# Editing a nanobody against a RelE/ParE family toxin

Target, a type II toxin-antitoxin system RelE/ParE family toxin from the Terrabacteria group: MERYRVELLPAAYLDLDEIFDYIMAENPHAANEILESIMQSLERLENYPHSGAPLLDRSLKKFSFRMVIIDPYIAFYRFIGNQVIVYRILHGARNYSRLLKDMIE

Starting nanobody, numbered sequentially along the chain: QWQLVESGGGLVQAGGSLRLSCTASGFTVSSYRMGWYRQTAGNEREWVAFITISGSTHYADSVKGRFTISRDNAKNTVYLQMNSLKPEDTAVYYCATFGQDPSRGWVPRWYWGQGTPVTVSS

Folding the sequences together gives this model.
Amino acid sequence: MERYRVELLPAAYLDLDEIFDYIMAENPHAANEILESIMQSLERLENYPHSGAPLLDRSLKKFSFRMVIIDPYIAFYRFIGNQVIVYRILHGARNYSRLLKDMIE
Amino acid sequence: QWQLVESGGGLVQAGGSLRLSCTASGFTVSSYRMGWYRQTAGNEREWVAFITISGSTHYADSVKGRFTISRDNAKNTVYLQMNSLKPEDTAVYYCATFGQDPSRGWVPRWYWGQGTPVTVSS
């Protein structure tokens, strides 16, 4: 089975940190569990880099973003250069189209 | 290569204090969430404290008010100041972070130090 590197950009690590802070304020016992759930979902991309749902937003379609859903969060990634690059991990209710555009320009 | 090295453990009487250090190499401690865990024989590691990238601190209920996590970015080191120690604080203390060492890993994972033992006598 072919393996592909999975890398999180600095913004994605900061996103995880913000998610942790938010959950700790509301439910401290859940904070580590949701982080582990996110990590397990991303770990599958090592072997299945195309398993995420395509992002079909009109303004971002040409960049080939894919999504891993870890309700209520979404990890946005691309498979480029034979590796998985995770750009952001955001709550699904956020205006992620704008945030992703800011990273791509 | 990412490494975490704990130090500062030892034997202390109940009511005493210890300061644990965790020095990182291969990455910058301010770029990742840093944490302390502890483990007694035959039990799972339990969370003790975290310091986030932004500097927010979080503590388990059992240590809140007695322990303080901090970091010194110039020394690339995270500390755990443990005051008012109790015999139930006896454990091996581990420093940990979640990230990816580009020389060692295909995916982000948890990285652990070797642990530093703390014994609190009654």

All structures and binding outcomes here are computed predictions, and none has been checked by experiment.

## Trial 1: Ile53Leu

With Ile53Leu, the binder is predicted to end up binding far worse than the starting design, which remains the baseline. In CDR2, Ile53 packs against target Tyr13, Leu14 and Asp17, and its backbone hydrogen-bonds to Asp17. The leucine variant cannot be placed confidently. Since the two residues are isomers, shape probably matters here beyond hydrophobicity.

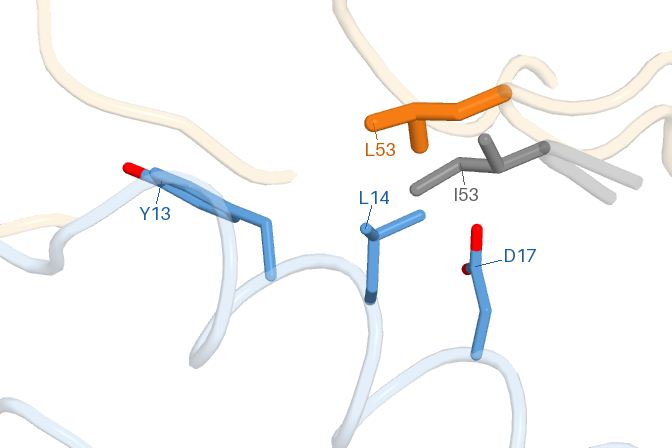
Ile53Leu, with the old side chain in gray, the new one in orange, and target Tyr13, Leu14 and Asp17 in blue. Only one of the repeated predictions is pictured each time, with dashes for its possible hydrogen bonds; a bond that most other predictions lack is treated as absent in the text.

## Trial 2: Tyr32Thr

What happens to predicted binding with Tyr32Thr is that it drops sharply. Tyr32 of CDR1 rests against target Tyr13, whereas threonine yields no reliable complex. Its short side chain probably cannot replace the broad surface of an aromatic ring.

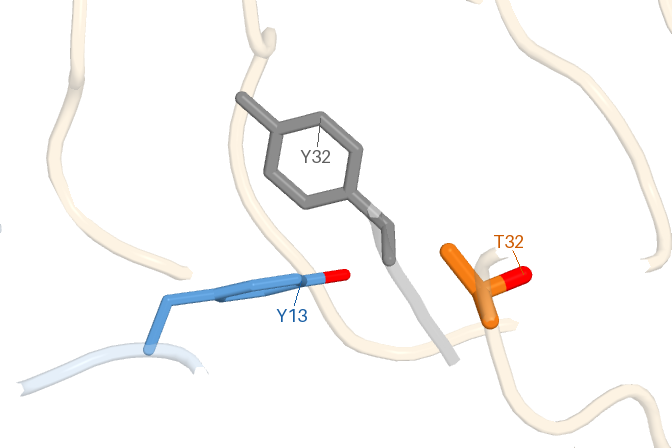
Tyr32Thr beside target Tyr13.

## Trial 3: Gly99Leu

According to the structural model, Gly99Leu greatly decreases binding. Gly99 in CDR3 only grazes target Tyr13, and leucine leaves the binder's placement uncertain. The site may lack room for a side chain, or the loop may need backbone angles that favor glycine.

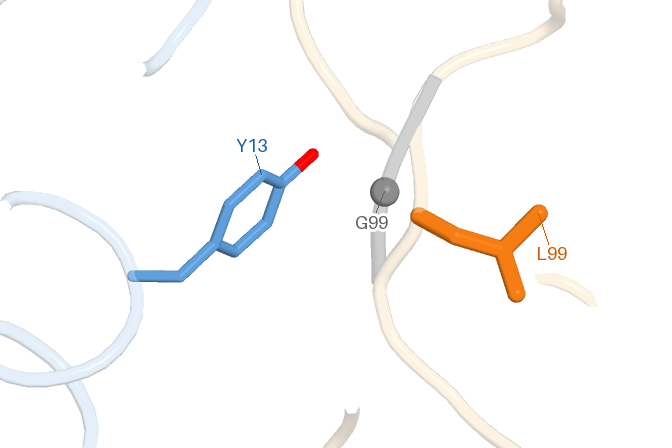
Gly99Leu beside target Tyr13.

## Trial 4: Arg33Asn/Gly105Asn

With Arg33Asn/Gly105Asn, the predicted affinity falls steeply. In the baseline, Arg33 of CDR1 lies against target Phe20, and the backbone of Gly105 in CDR3 hydrogen-bonds to target Arg5. The variant has no dependable bound structure, and the effects of the two edits cannot be separated.

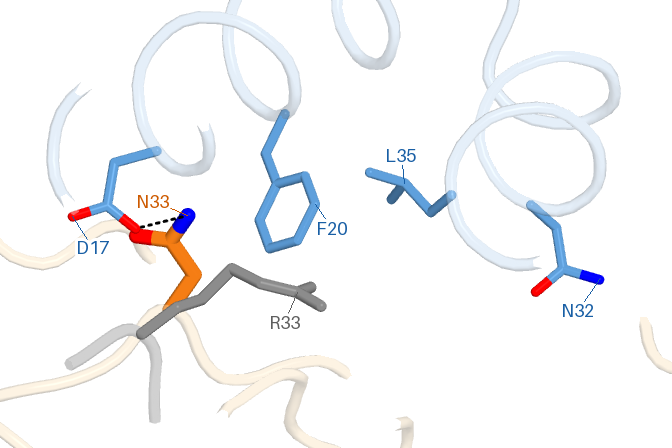
Arg33Asn with target Asp17, Phe20, Asn32 and Leu35.

## Trial 5: Pro108Trp

Pro108Trp is predicted to weaken binding. Pro108 in CDR3 contacts target Val6 and Leu8. Tryptophan keeps Leu8, reaches target Tyr13, Met39 and Glu43, and makes a backbone hydrogen bond to Glu43. However, binder Gly105 loses its bond to target Arg5, and binder Trp106 loses its contact with target Arg3 and its backbone pairing with Val6. The large ring seems to gain its contacts at the expense of the neighboring loop.

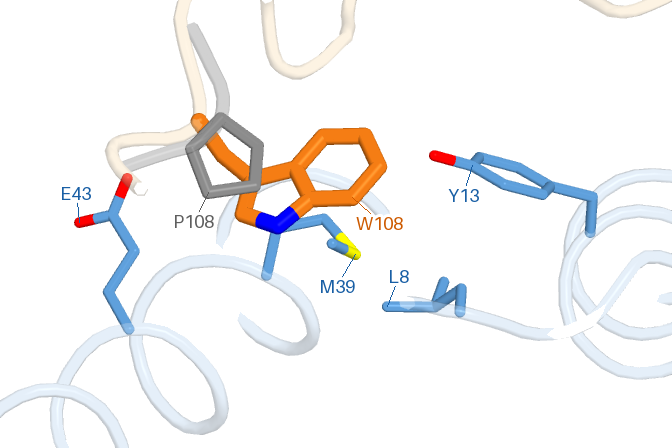
Pro108Trp, with the old binder laid onto the new pose, near target Leu8, Tyr13, Met39 and Glu43.

## Trial 6: Gln100Leu

Should Gln100Leu be adopted, the target is expected to be held far more weakly. Gln100 in CDR3 hydrogen-bonds to the backbone of target Val6. A leucine side chain cannot make that bond, but no trustworthy complex emerges to show whether this is the cause.

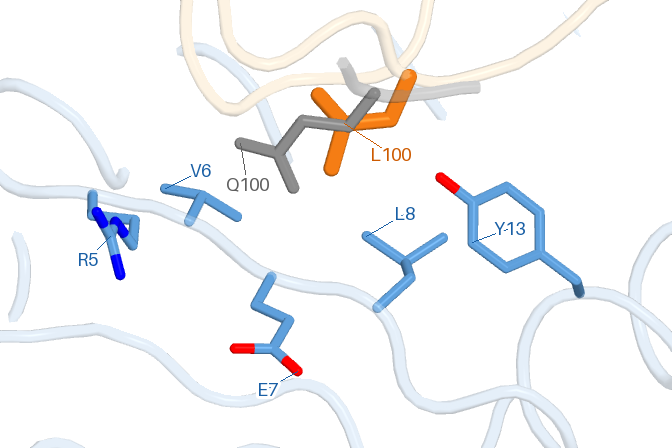
Gln100Leu with target Arg5, Val6, Glu7, Leu8 and Tyr13.

## Trial 7: Arg33Asn/Ser54His

As for Arg33Asn/Ser54His, the binder ends up with far worse predicted binding. The edits replace Arg33, which contacts target Phe20, and Ser54 of CDR2, which brushes target Asp17 and Asp21. No convincing pose results. Arg33Asn is shared with trial 4, making it a suspect, although neither trial tests it alone.

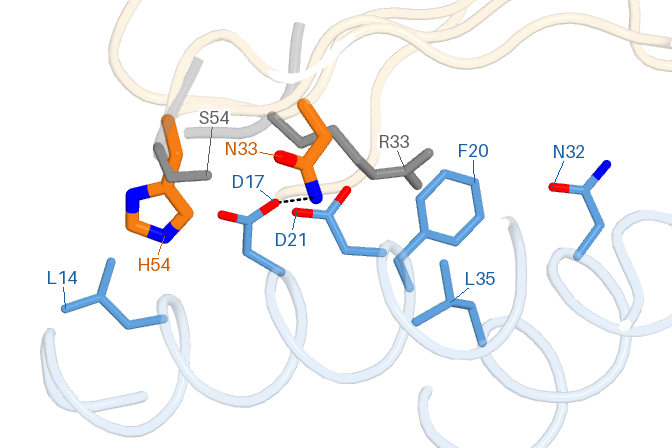
Arg33Asn/Ser54His near target Leu14, Asp17, Phe20 and Asp21.

## Trial 8: Thr52Ser

Predicted binding goes up with Thr52Ser, and this design becomes the baseline. Thr52 in CDR2 packs against target Asp17, while serine only skims Asp17 and Asp21. The gains appear nearby: binder Arg33 forms a salt bridge with Asp21 and a hydrogen bond to the Asp17 backbone, and binder Phe50 reaches target Met24. Binder His58 and Pro108 give up contacts with target Phe20 and Val6, respectively. Removing a methyl group plausibly lets the neighbors settle against the acidic part of the target helix.

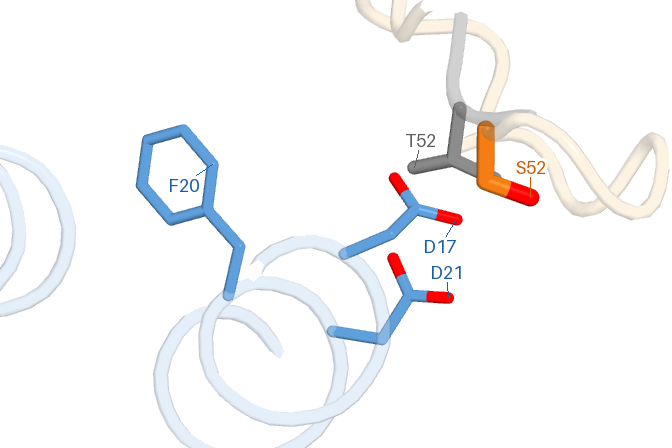
Thr52Ser with target Asp17, Phe20 and Asp21.

## Trial 9: Phe98Val

The structural model indicates that Phe98Val decreases binding. Phe98 in CDR3 spans target Tyr13, Leu35 and Met39, of which valine reaches only Met39. Binder Ile53 also loses Tyr13. Binder Pro108 regains target Val6 and binder Trp110 hydrogen-bonds to target Glu36, but these gains apparently do not repay the lost hydrophobic packing.

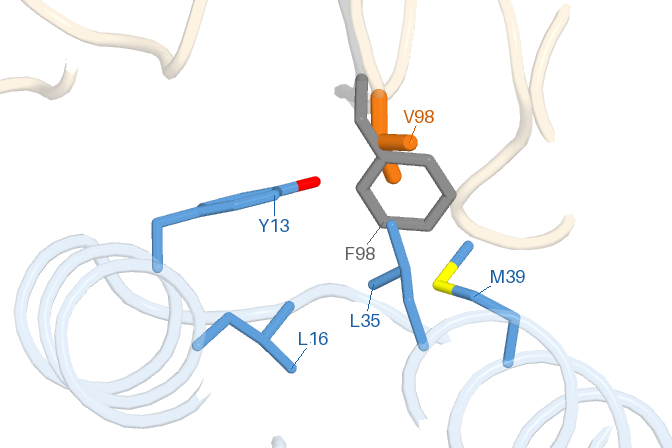
Phe98Val with target Tyr13, Leu16, Leu35 and Met39.

## Trial 10: Ser52Arg

With Ser52Arg, the computed affinity falls a long way. Binder Ser52 lightly touches target Asp17 and Asp21, so a positive charge might seem suitable, yet the arginine variant finds no reliable placement. Its bulk probably outweighs any attraction to the carboxylates.

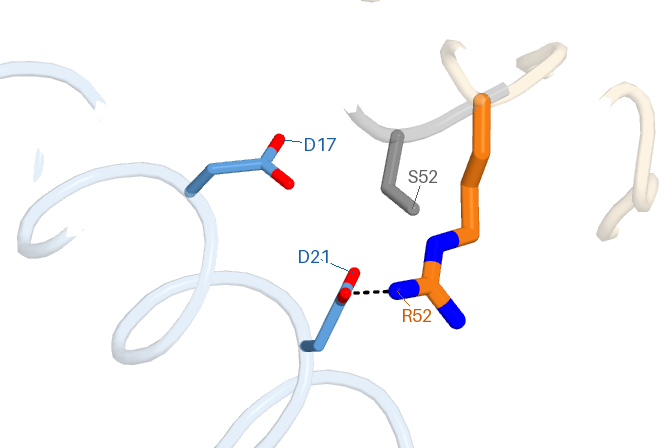
Ser52Arg with target Asp17 and Asp21.

## Trial 11: Ser52Met

Ser52Met weakens predicted binding. Methionine packs against target Asp17, Phe20 and Asp21, making more direct contact than serine. Meanwhile, binder Arg33 loses its salt bridges to both aspartates and its bond to the Asp17 backbone. Together with the threonine and arginine results, this suggests that position 52 does best when it leaves room for polar contacts around it.

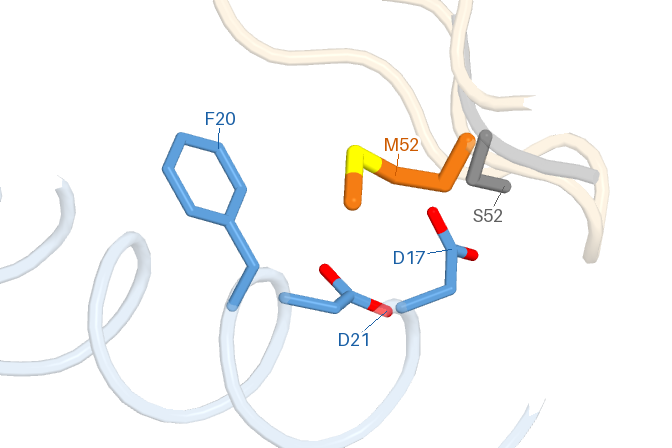
Ser52Met with target Asp17, Phe20 and Asp21.

## Trial 12: Trp106Gly/Val107Leu

Should Trp106Gly/Val107Leu be adopted, the target is predicted to be held more tightly, and both CDR3 edits join the baseline. Trp106 lies along target Arg3, Tyr4 and Arg5 and pairs with the Val6 backbone, whereas glycine hardly touches the target. Val107 contacts target Val6, Glu43 and Glu46; leucine contacts Val6, Leu8, Leu42 and Glu43 and takes over the backbone pairing.

Elsewhere, binder Ser56 gains a hydrogen bond to target Asp21, while binder Gln100, Pro102 and Gly105 lose theirs to Val6 or Arg5. Leucine's longer hydrophobic reach and glycine's flexibility may both help, but neither edit is tested alone.

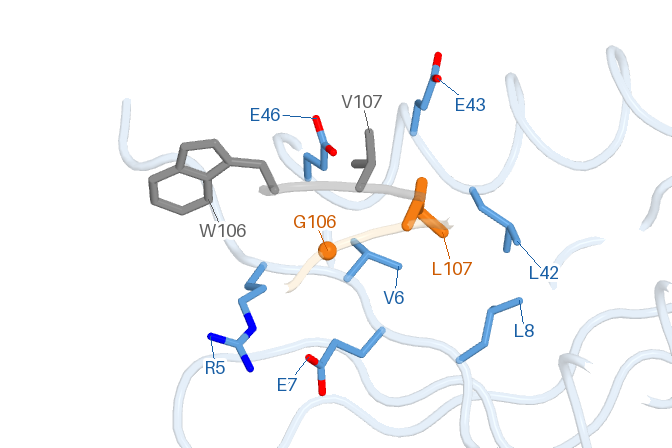
Trp106Gly/Val107Leu near target Arg5, Val6, Leu8, Leu42, Glu43 and Glu46.

## Trial 13: Ser52Asn/Pro108Lys

As for Ser52Asn/Pro108Lys, the binder is predicted to end up binding much worse. In this baseline, Ser52 sits at the edge of target Asp17 and Asp21, and Pro108 rests on target Leu8, Tyr13 and Met39. The variant's position is unresolved. Crowding at 52, a charge against the hydrophobic patch at 108, or both could be responsible.

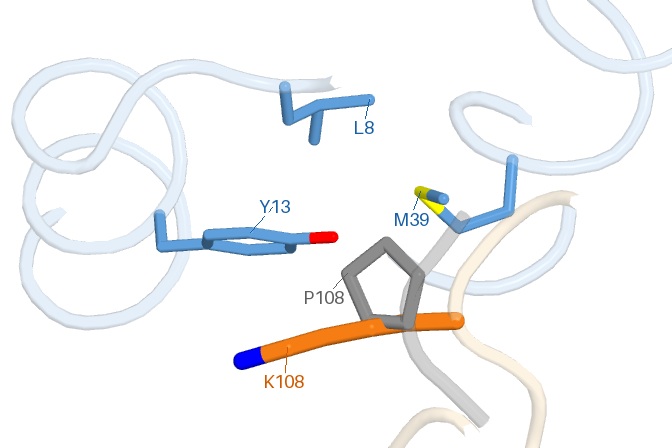
Pro108Lys with target Leu8, Tyr13 and Met39.

## Trial 14: Arg33Ile

What happens to modelled binding with Arg33Ile is that it goes up, so the edit is carried forward. Arg33 packs against target Asp17, Phe20 and Asp21 and forms salt bridges with both aspartates. Isoleucine keeps only the packing with Asp17 and Phe20.

New hydrogen bonds link binder Ser52 to Asp21, the binder Ser54 backbone to Asp17, and framework Tyr37 to target Asn32, although binder Phe98 and Leu107 lose backbone bonds. Salt bridges carry a cost in shedding water and immobilizing a long side chain, so a compact hydrophobe may serve better when its neighbors can satisfy the aspartates.

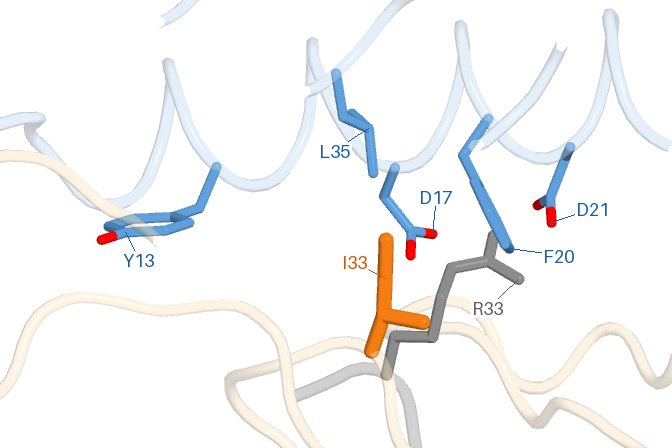
Arg33Ile with target Tyr13, Asp17, Phe20, Asp21 and Leu35.

## Trial 15: Gln100Tyr

According to the model, Gln100Tyr decreases binding. In the current baseline, Gln100 again hydrogen-bonds to the target Val6 backbone, and its own backbone bonds to target Tyr13. Tyrosine makes no persistent contact. Binder Phe98 picks up Tyr13, but binder Tyr37 loses its bond to target Asn32. The ring may fit poorly where the slender glutamine lies.

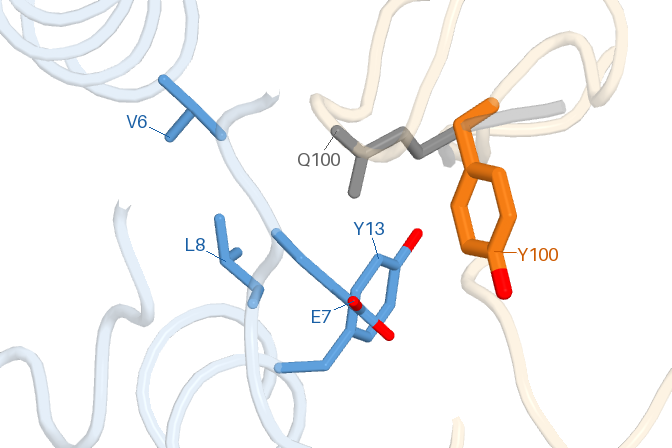
Gln100Tyr with target Val6, Glu7, Leu8 and Tyr13.

## Trial 16: Gln100Asn/Gly106Trp

With Gln100Asn/Gly106Trp, the expected affinity falls. Asparagine, a methylene shorter than glutamine, loses the bonds to target Val6 and Tyr13 and merely grazes Tyr13. The restored tryptophan covers target Arg3, Tyr4, Arg5 and Glu46, far more than glycine does, while binder Ile33 loses target Asp17. Either edit could be at fault, but the added contact brings no net benefit.

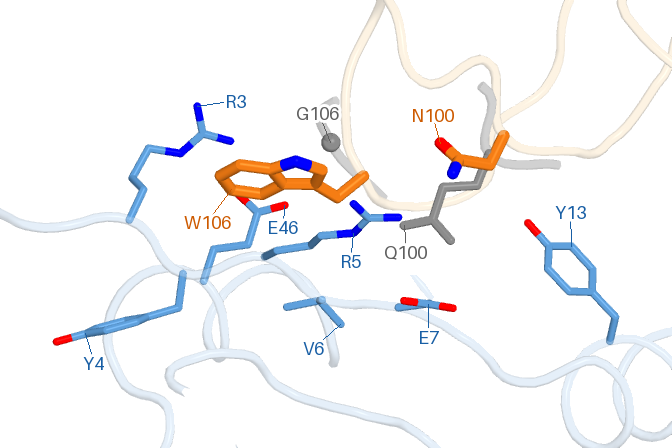
Gln100Asn/Gly106Trp near target Arg3, Tyr4, Arg5, Val6, Tyr13 and Glu46.

## Trial 17: Gln100Pro/Arg109Lys

Gln100Pro/Arg109Lys has little effect on predicted binding, and the baseline is retained. Proline gives up the hydrogen bonds of Gln100 and only brushes target Tyr13, while neither residue at CDR3 position 109 engages the target steadily. Binder Ile33 loses target Asp17, but binder Ser54 gains a hydrogen bond to it, and binder Leu107 recovers its backbone pairing with target Val6. These gains may compensate, suggesting that glutamine's bonds are replaceable.

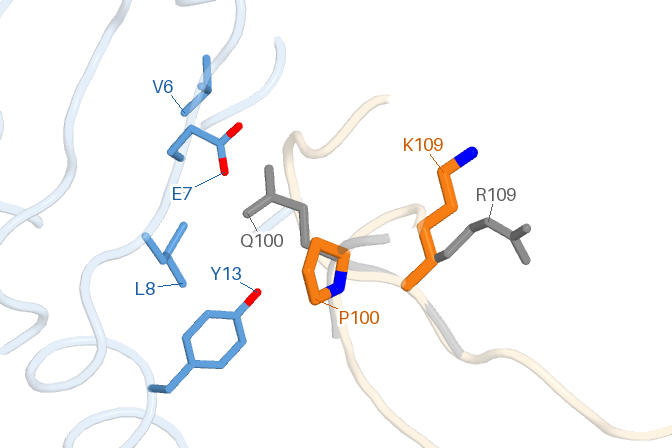
Gln100Pro/Arg109Lys with target Val6, Glu7, Leu8 and Tyr13.

## Trial 18: Ile53Pro

Should Ile53Pro be adopted, the target is predicted to be held much more weakly. Proline still touches target Asp17 but loses isoleucine's packing with target Tyr13 and Leu14. The backbone hydrogen bonds from binder positions 53 and 54 to Asp17 also disappear. Proline has no amide hydrogen to donate and, like leucine earlier, probably has an unsuitable shape.

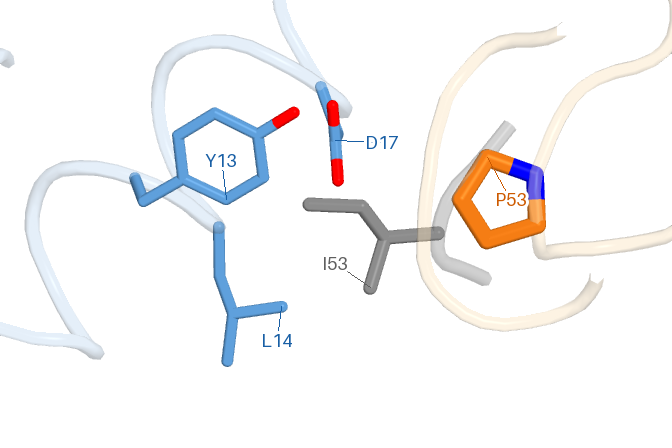
Ile53Pro with target Tyr13, Leu14 and Asp17.

## Trial 19: Ile33Leu/Pro108Ile

As for Ile33Leu/Pro108Ile, computed binding ends up far worse. Binder Leu33 keeps target Phe20 but loses Asp17, and binder Ile108 keeps target Tyr13 and Met39 but loses Leu8. These modest changes do not fully explain so large a drop, and it cannot be assigned to either edit.

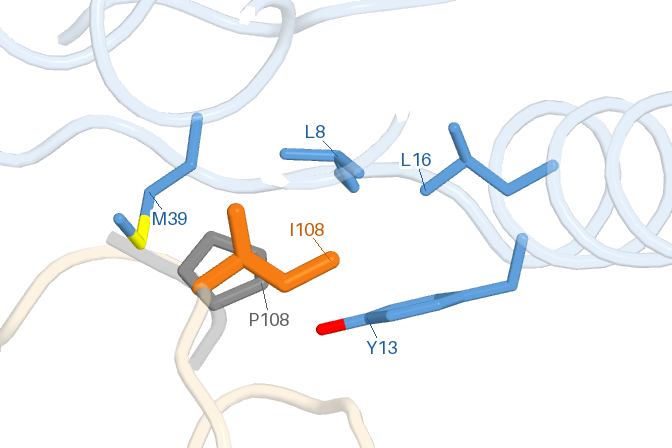
Pro108Ile with target Leu8, Tyr13, Leu16 and Met39.

## The best design: Arg33Ile/Thr52Ser/Trp106Gly/Val107Leu

The last baseline has a confidently modelled interface and is predicted to bind far better than the starting design.

Its sequence: QWQLVESGGGLVQAGGSLRLSCTASGFTVSSYIMGWYRQTAGNEREWVAFISISGSTHYADSVKGRFTISRDNAKNTVYLQMNSLKPEDTAVYYCATFGQDPSRGGLPRWYWGQGTPVTVSS

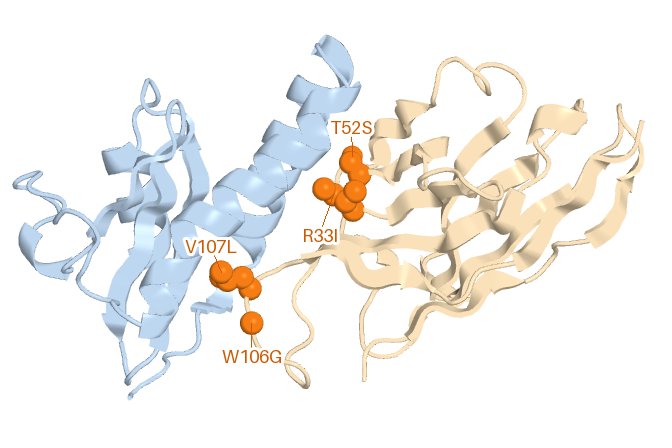
The final complex, with the target in pale blue, the binder in pale orange, and side chains that differ from the start as orange spheres.

## What this target wants from a binder

Along the target helix bearing Tyr13, Leu14, Phe20 and Met24, the predictions favor closely fitting aromatic and aliphatic side chains: binder Tyr32, Ile33 and Ile53, joined by the untested Trp47 and Phe50. Target Asp17 and Asp21 are best met by hydrogen bond donors, namely binder Ser52, Ser54, Ser56, His58 and the CDR2 backbone. Position 52 does best when small.

In CDR3, the predictions favor Phe98 against target Leu35 and Met39, Pro108 against target Leu8, Tyr13 and Met39, and the Gly106/Leu107 pair, which sets leucine against target Val6 and Leu42. Glycine suits position 99 and glutamine suits 100, although proline is tolerated there alongside Lys109.

The edits to avoid, by these predictions, are added bulk at binder positions 52 and 99, small replacements for the rings at 32 and 98, leucine or tyrosine at 100, and replacement of Ile53 or Pro108. Neither an opposite charge nor a larger contact surface reliably helps, so each side chain is best judged together with what its neighbors gain or lose.